User: How can a small helical protein grip a surface where arginines and aspartates sit among greasy side chains? The target is a Rhodococcus NYN domain-containing protein, and the binder is a 67-residue minibinder.

Target: MNACSNGVRLMDAKAPVRLLDRPAEMAPARASGERVVHLLDMENLCNAADVRGIDAALTMRRYIAVVHAAVGDHIIVAASHHNALASGLAWRSARLLPPRSGVNGADEALREVIATEDLAGRFTTIYLGSGDGIFAQDLSALAAAGMRTHVVSRSRNLSRALRLSAHDVTLLDRPLSTKDVVA

Starting binder: MDYDFEKAVLEYLMAVEGVESGKYDEKIGRRFYKRMKRDLEKAKKLGKEKYKEDIEFLIKILEKYLK

Predicted structure:
Amino acid sequence: MNACSNGVRLMDAKAPVRLLDRPAEMAPARASGERVVHLLDMENLCNAADVRGIDAALTMRRYIAVVHAAVGDHIIVAASHHNALASGLAWRSARLLPPRSGVNGADEALREVIATEDLAGRFTTIYLGSGDGIFAQDLSALAAAGMRTHVVSRSRNLSRALRLSAHDVTLLDRPLSTKDVVA
Amino acid sequence: MDYDFEKAVLEYLMAVEGVESGKYDEKIGRRFYKRMKRDLEKAKKLGKEKYKEDIEFLIKILEKYLK
Repeated sequence: MNACSNGVRLMDAKAPVRLLDRPAEMAPARASGERVVHLLDMENLCNAADVRGIDAALTMRRYIAVVHAAVGDHIIVAASHHNALASGLAWRSARLLPPRSGVNGADEALREVIATEDLAGRFTTIYLGSGDGIFAQDLSALAAAGMRTHVVSRSRNLSRALRLSAHDVTLLDRPLSTKDVVA
Repeated sequence: MDYDFEKAVLEYLMAVEGVESGKYDEKIGRRFYKRMKRDLEKAKKLGKEKYKEDIEFLIKILEKYLK
């Protein structure tokens, strides 16, 4: 039977439930005519094959801050099997797709959403959280169907094809401004 | 020399959330701010780009609560 841990240290340093339970600071709800969906590849956004819980949490907070993601946005998250828990805990209010592993598994799960869920009929705007060039034709088709298309990526991971296909690009690793952090 | 940046970043994320929620007051927040600034310089010196980015982000958040 181990002695109870130091209460001061536990109160000061330990808050895993609070980390996972704290709602992200999101921008105010969008105007009624603006409907936004985010499709997020967590391994791509974290730039890691193995996504640790802390990295997923920090990436989630940075994404929201840099993108100015708003209350009411629809958020769809893809991850491989071994990263699904960390990704889901970081995005507890989001729709976590059934995990799909293997080469391009998360990419193919997101592409299936694009192909089958009529995003252009349901949303005005898409944010794609991936830099993978496999999405270039998908974004071009969504733009042709009338959507505003945004790509969110780290600069190292952003393909040229995708950069050229999207209306807008936001880099997660860009220098932060005071407007990116909500108090 | 095996400074554990992963553990430090976790502690700092918890501290920032403590300040954001009102659990920690400004005095405690300033104490963590000083430690974060020190560790940011350490990360820069050691070329730890990932931890540098994480600590910079957390400092930016914390600064909104410190006058």

Advisor: Nonpolar groups favor burial, while charges need water or a partner, and the binder meets this mixture with helices 1 and 3. Every structure and binding effect described here is computed, not measured. Each round makes one or more swaps in the parent, the best design so far.

User: Binder Phe57, in helix 3, rests against target Arg61, Arg62, Ala65 and Leu176. Is the F57E variant predicted to bind more strongly?

Advisor: No, it is predicted to bind far more weakly, and the parent stays. No reliable bound arrangement emerges. Despite the nearby arginines, a carboxylate probably cannot replace a ring lying against their aliphatic stems.

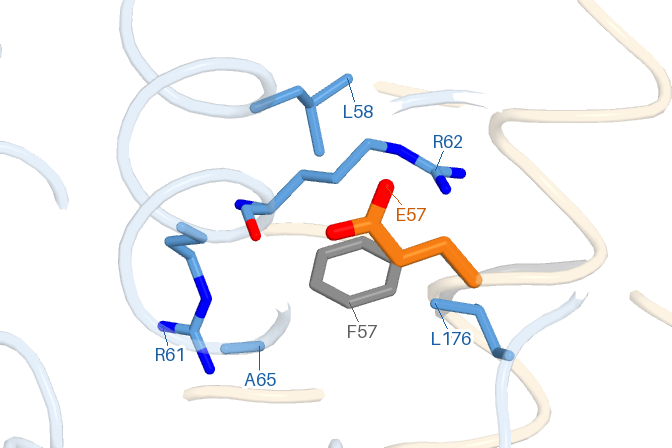
F57E overlaid on the parent's pose, with the old side chain gray, the new one orange, and target Arg61, Arg62, Ala65 and Leu176 blue. Here and below, any dashes link polar atoms that lie close in one sampled model; some don't hold up in repeat predictions, and the text doesn't count them.

User: Binder Ile28, in helix 2, has no steady target contact, and Lys60, in helix 3, touches target Val181. Are I28V and K60L together tolerated without loss of affinity?

Advisor: Yes, and predicted affinity even improves greatly, so both enter the parent. Leu60 lies against target Leu176, Ser177, Thr178 and Val181, and binder Lys64 reaches target Thr178. Binder Glu53 trades a backbone hydrogen bond with target Arg62 for packing. Leucine probably suits this largely nonpolar patch, though this round cannot separate the swaps.

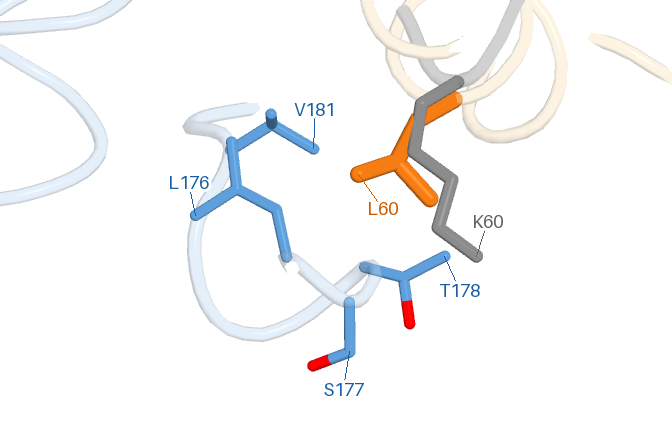
K60L with target Leu176, Ser177, Thr178 and Val181.

User: Binder Asp4, in a loop, has no steady contact, while Leu10, in helix 1, touches target Met11 and Ile54. True or false: D4E with L10E changes the parent's binding very little.

Advisor: False; predicted binding deteriorates sharply, and neither is kept. The binder has no dependable placement. A charge against nonpolar residues is the likelier cause, but neither swap is isolated.

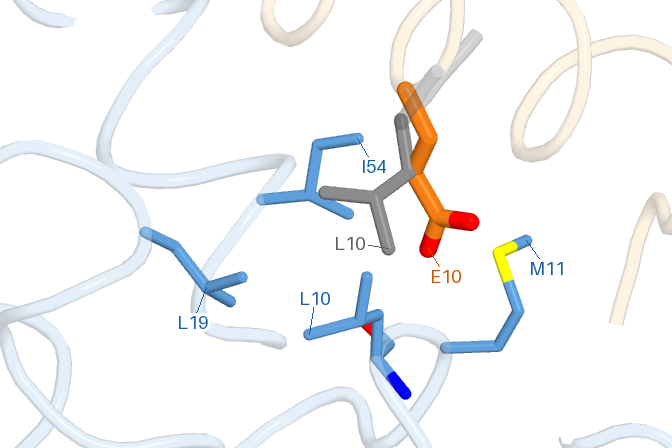
L10E overlaid on the parent's pose, near target Met11, Leu19 and Ile54.

User: Binder Leu60 covers target Leu176, Ser177, Thr178 and Val181, and its neighbor Ile61 also touches Val181. Say what L60R with I61T does to the interaction.

Advisor: The pair greatly loosens the modelled interaction and is dropped. Arg60 hydrogen-bonds to the backbone of target Leu176 but leaves Val181, which Thr61 only grazes. The binder shifts, and its Glu17 and Glu20 lose salt bridges to target Arg61. The hydrogen bond apparently cannot repay the lost nonpolar cover.

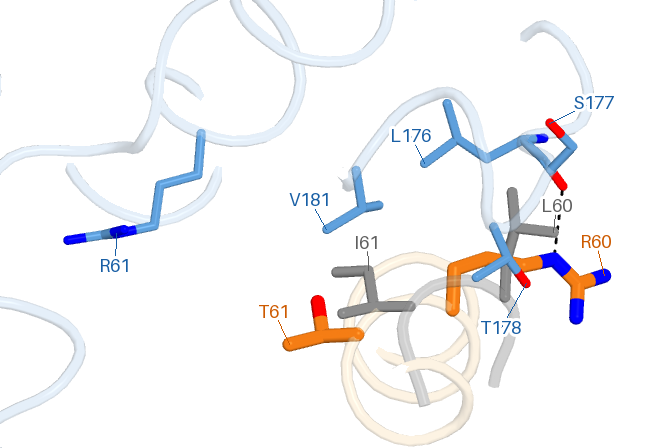
L60R and I61T with target Arg61, Leu176, Thr178 and Val181.

User: Binder Glu6, in helix 1, leans on target Arg52 and forms a salt bridge with it. Is E6Q deleterious to binding?

Advisor: Yes, it is predicted to be severely deleterious, so Glu6 stays. No trustworthy pose results. Glutamine has nearly the same shape without the charge, which suggests that the salt bridge matters.

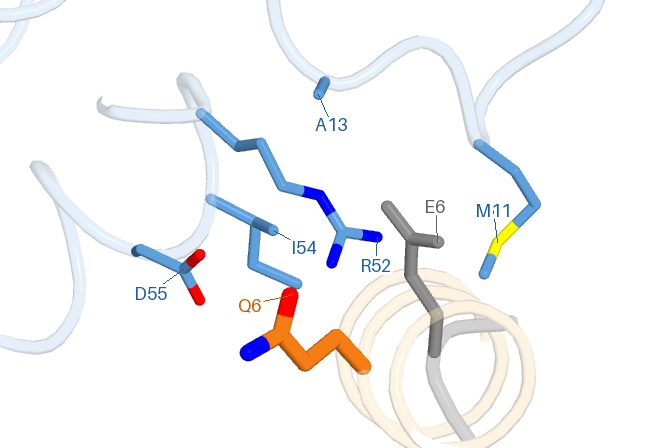
E6Q overlaid on the parent's pose, near target Arg52, Ile54 and Asp55.

User: Binder Leu58, in helix 3, meets the target's own Leu58. Is the L58E variant predicted to bind more strongly?

Advisor: No, computed binding is much weaker, and the parent stands. Glu58 still touches that leucine and forms a salt bridge with target Arg61, while binder Glu17 loses its bridge to that arginine. Partly burying a carboxylate probably costs more than the new pairing returns.

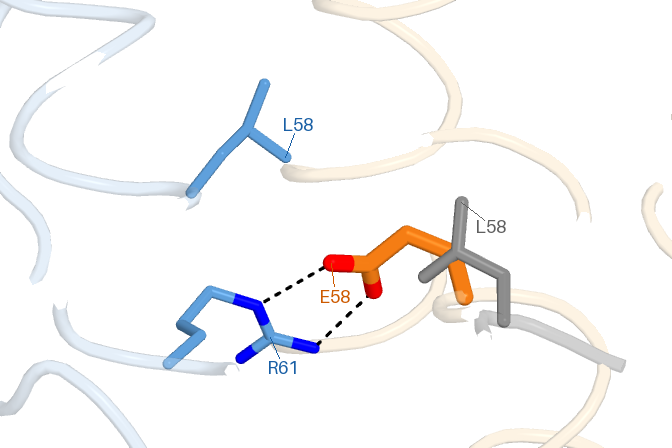
L58E with target Leu58 and Arg61.

User: Binder Glu20, in helix 1, pairs with target Arg61, and binder Lys64, in helix 3, touches target Thr178, Val181 and Ala183. Are E20D and K64E tolerated without loss of affinity?

Advisor: No, much of the predicted affinity is lost, and both are discarded. The binding geometry becomes uncertain. Aspartate may be too short for the bridge, and glutamate offers less aliphatic surface than lysine; either could be responsible.

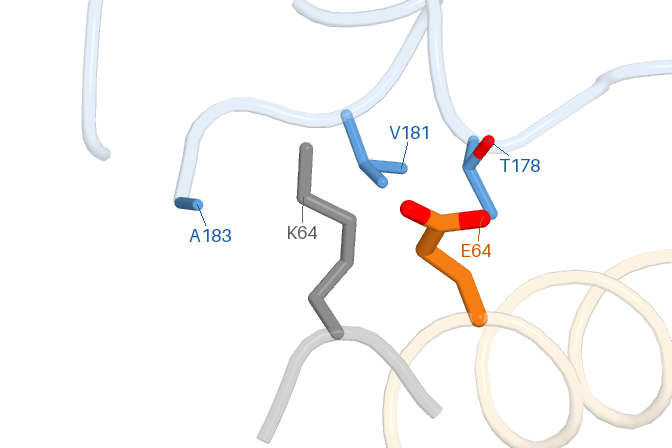
K64E overlaid on the parent's pose, near target Thr178, Val181 and Ala183.

User: Binder Glu6 has both packing and a salt bridge with target Arg52. True or false: E6L changes the parent's binding very little.

Advisor: False; modelled binding deteriorates steeply, and Glu6 remains. No convincing complex forms. Leucine, like glutamine, removes the negative charge, which seems to be what this position needs.

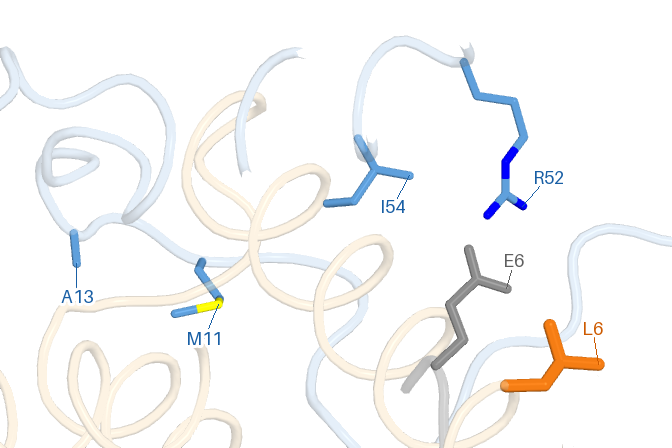
E6L with target Met11, Ala13, Arg52 and Ile54.

User: Binder Leu60 spans target Leu176, Ser177, Thr178 and Val181. Say what L60A does to the interaction.

Advisor: It loosens the predicted interaction, so leucine stays. Ala60 only brushes target Leu176 and Val181, and binder Lys64 loses target Thr178. A methyl group is probably too small to cover the patch.

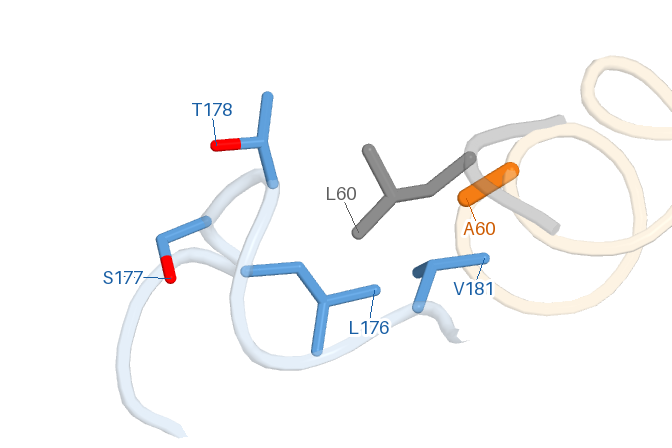
L60A with target Leu176, Ser177, Thr178 and Val181.

User: At that same patch, is swapping binder Leu60 for lysine, L60K, deleterious to binding?

Advisor: Yes, strongly deleterious in the prediction, and it is not kept. Lys60 reaches target Leu176, Ser177 and Val181 but misses Thr178, and the binder shifts. Since binder Val28 is still present, this reversal points to K60L as the source of the earlier gain. Lysine fares worse than alanine, suggesting that charge here costs more than lost bulk.

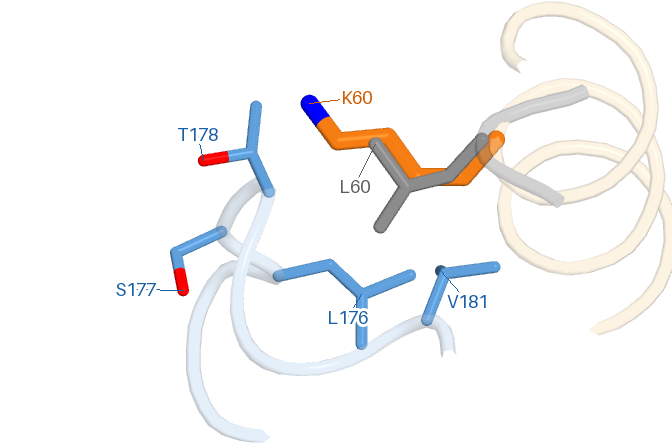
L60K with target Leu176, Ser177, Thr178 and Val181.

User: Binder Lys50, in helix 3, forms a salt bridge with target Asp55. Is the K50Q variant predicted to bind more strongly?

Advisor: No, it is expected to bind more weakly, and Lys50 stays. Gln50 loses the bridge and merely skims target Arg154, while binder Leu60 slips off target Val181. The missing charge pair is the likely cause.

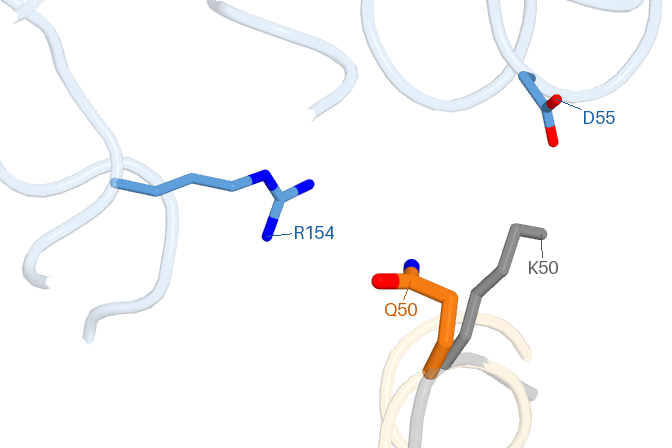
K50Q with target Asp55 and Arg154.

User: In helix 3, binder Glu53 touches target Arg62 and pairs with target Arg154. Binder Asp54 touches target Leu58, near the like-charged target Asp55. Are E53Q and D54K tolerated without loss of affinity?

Advisor: No, computed affinity falls a long way, and the parent is unchanged. The variant cannot be placed reliably. Any relief of repulsion may be outweighed by losing a salt bridge or bringing lysine toward an arginine-rich surface; the effects cannot be separated.

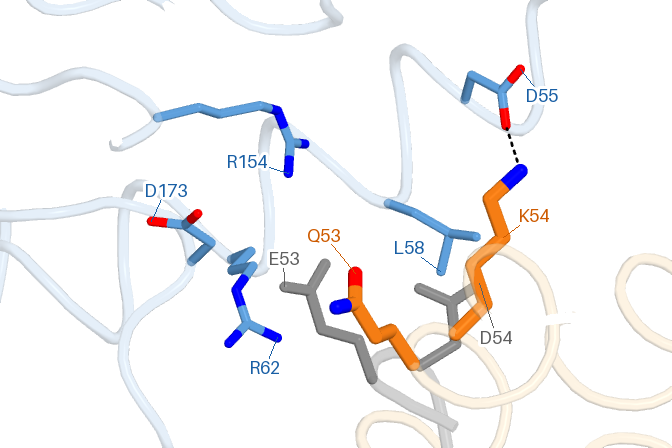
E53Q and D54K with target Asp55, Leu58, Arg62 and Arg154.

User: Binder Phe57 sits among target Arg61, Arg62, Ala65 and Leu176. True or false: F57Y changes the parent's binding very little.

Advisor: False; predicted binding deteriorates greatly, so Phe57 stays. Tyr57 keeps target Arg61 and Leu176 but loses Arg62 and Ala65, and the binder moves, rearranging its helix 1 contacts. The site may lack room or a partner for the hydroxyl.

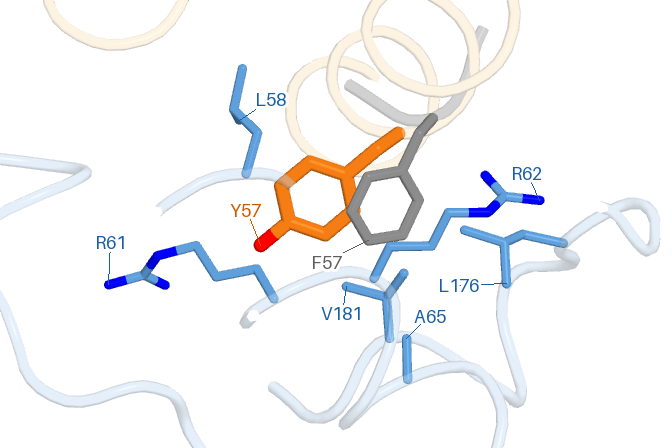
F57Y with target Arg61, Arg62, Ala65 and Leu176.

User: Binder Leu60 and Ile61 share target Val181, and the leucine also covers target Leu176 through Thr178. Say what L60D with I61T does to the interaction.

Advisor: The pair loosens the computed interaction severely and is dropped. In a shifted pose, Asp60 scarcely reaches target Leu176, Thr61 grazes target Arg61, and binder Lys64 loses target Thr178 and Val181. Short polar side chains probably leave the patch uncovered, though each swap's share is unknown.

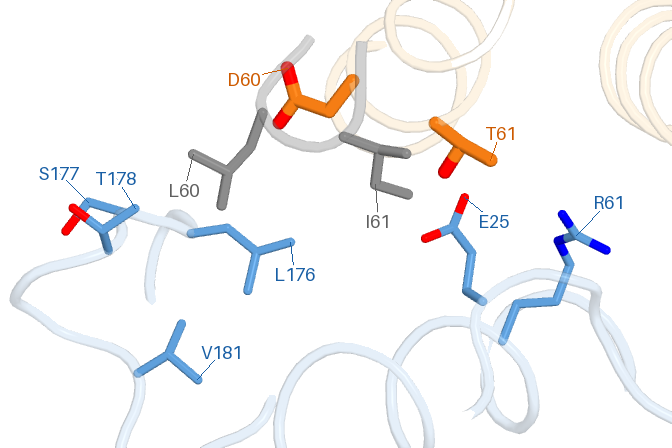
L60D and I61T with target Arg61, Leu176, Thr178 and Val181.

User: Binder Val9, in helix 1, touches target Ile54, and binder Phe57 contacts target Arg61, Arg62, Ala65 and Leu176. Is V9W with F57D deleterious to binding?

Advisor: Yes, it is predicted to be highly deleterious, and neither is kept. No credible pose emerges. Replacing the ring with an acid could suffice, as F57E suggests, so the effect of tryptophan remains unknown.

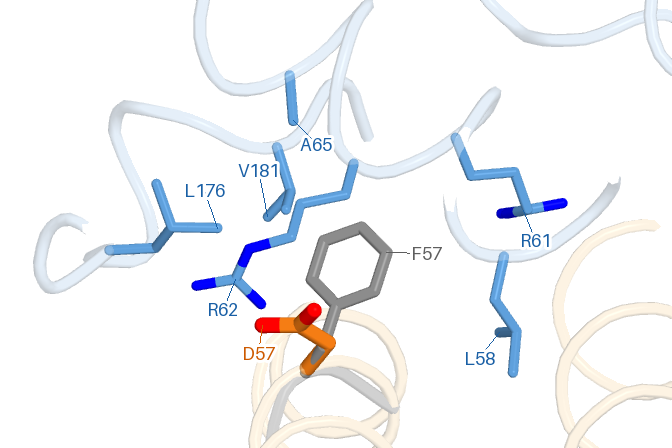
F57D overlaid on the parent's pose, near target Arg61, Arg62, Ala65 and Leu176.

User: Binder Lys7, in helix 1, makes no lasting target contact. Is the K7N variant predicted to bind more strongly?

Advisor: No, predicted binding is far weaker, and Lys7 stays. The binder's placement becomes unreliable, which the contacts do not explain. Asparagine is a poor helix former and might unsettle the turn carrying binder Glu6.

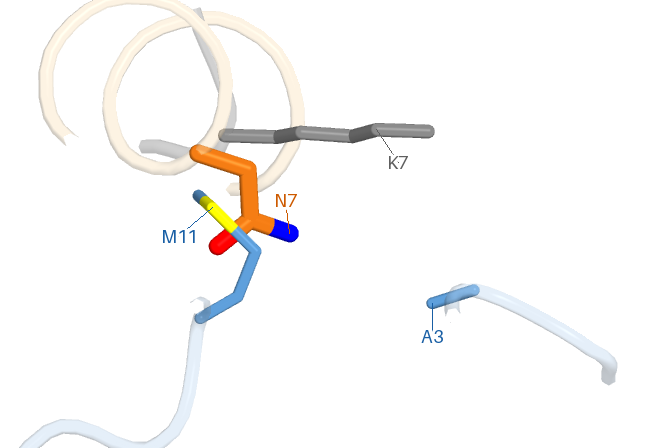
K7N overlaid on the parent's pose, near target Ala3 and Met11.

User: Binder Val19, in helix 1, also makes no lasting target contact. Is V19L tolerated without loss of affinity?

Advisor: Yes, and predicted affinity even improves, making this the parent. The new leucine has no steady target contact either. Binder Leu13 gains target Arg61, while binder Leu10, Glu17 and Lys64 lose their links to target Met11, Arg61 and Thr178, respectively. These changes do not explain the gain; leucine's greater helix propensity might.

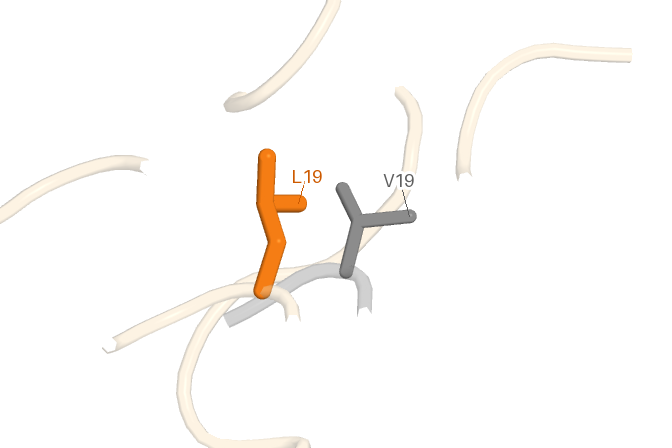
V19L, with no target residue close enough to be drawn.

User: Which design comes out best, and what does this target want from a binder?

Advisor: The best carries V19L, I28V and K60L, and is predicted to bind far better than the start: MDYDFEKAVLEYLMAVEGLESGKYDEKVGRRFYKRMKRDLEKAKKLGKEKYKEDIEFLILILEKYLK

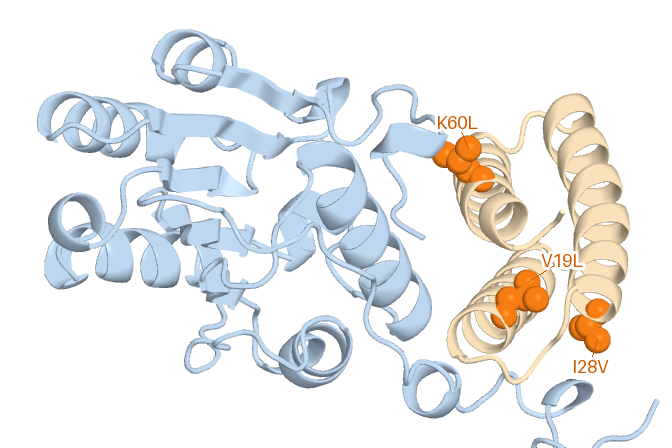
The final complex, with the target pale blue, the binder pale orange, and the side chains changed by V19L, I28V and K60L as orange spheres.

The predictions favor a nonpolar face on binder helix 3. That means phenylalanine at 57 against target Arg61, Arg62, Ala65 and Leu176, leucine at 58 against target Leu58, and leucine at 60 across target Leu176, Ser177, Thr178 and Val181. On helix 1, binder Val9 and Leu10 cover target Ile54, though neither is varied alone.

Around that face, they favor matched charges: binder Glu6 with target Arg52, and binder Lys50 with target Asp55. Binder Glu20 and Glu53 also pair with target arginines, but the evidence for them comes from double swaps. Away from direct contact, they prefer the helix-friendly Lys7 and Leu19 in the binder.

They disfavor charge at binder positions 57, 58 and 60, even with target arginines nearby, as well as a hydroxyl on the ring at 57, a small side chain at 60, and neutral replacements at 6 and 50.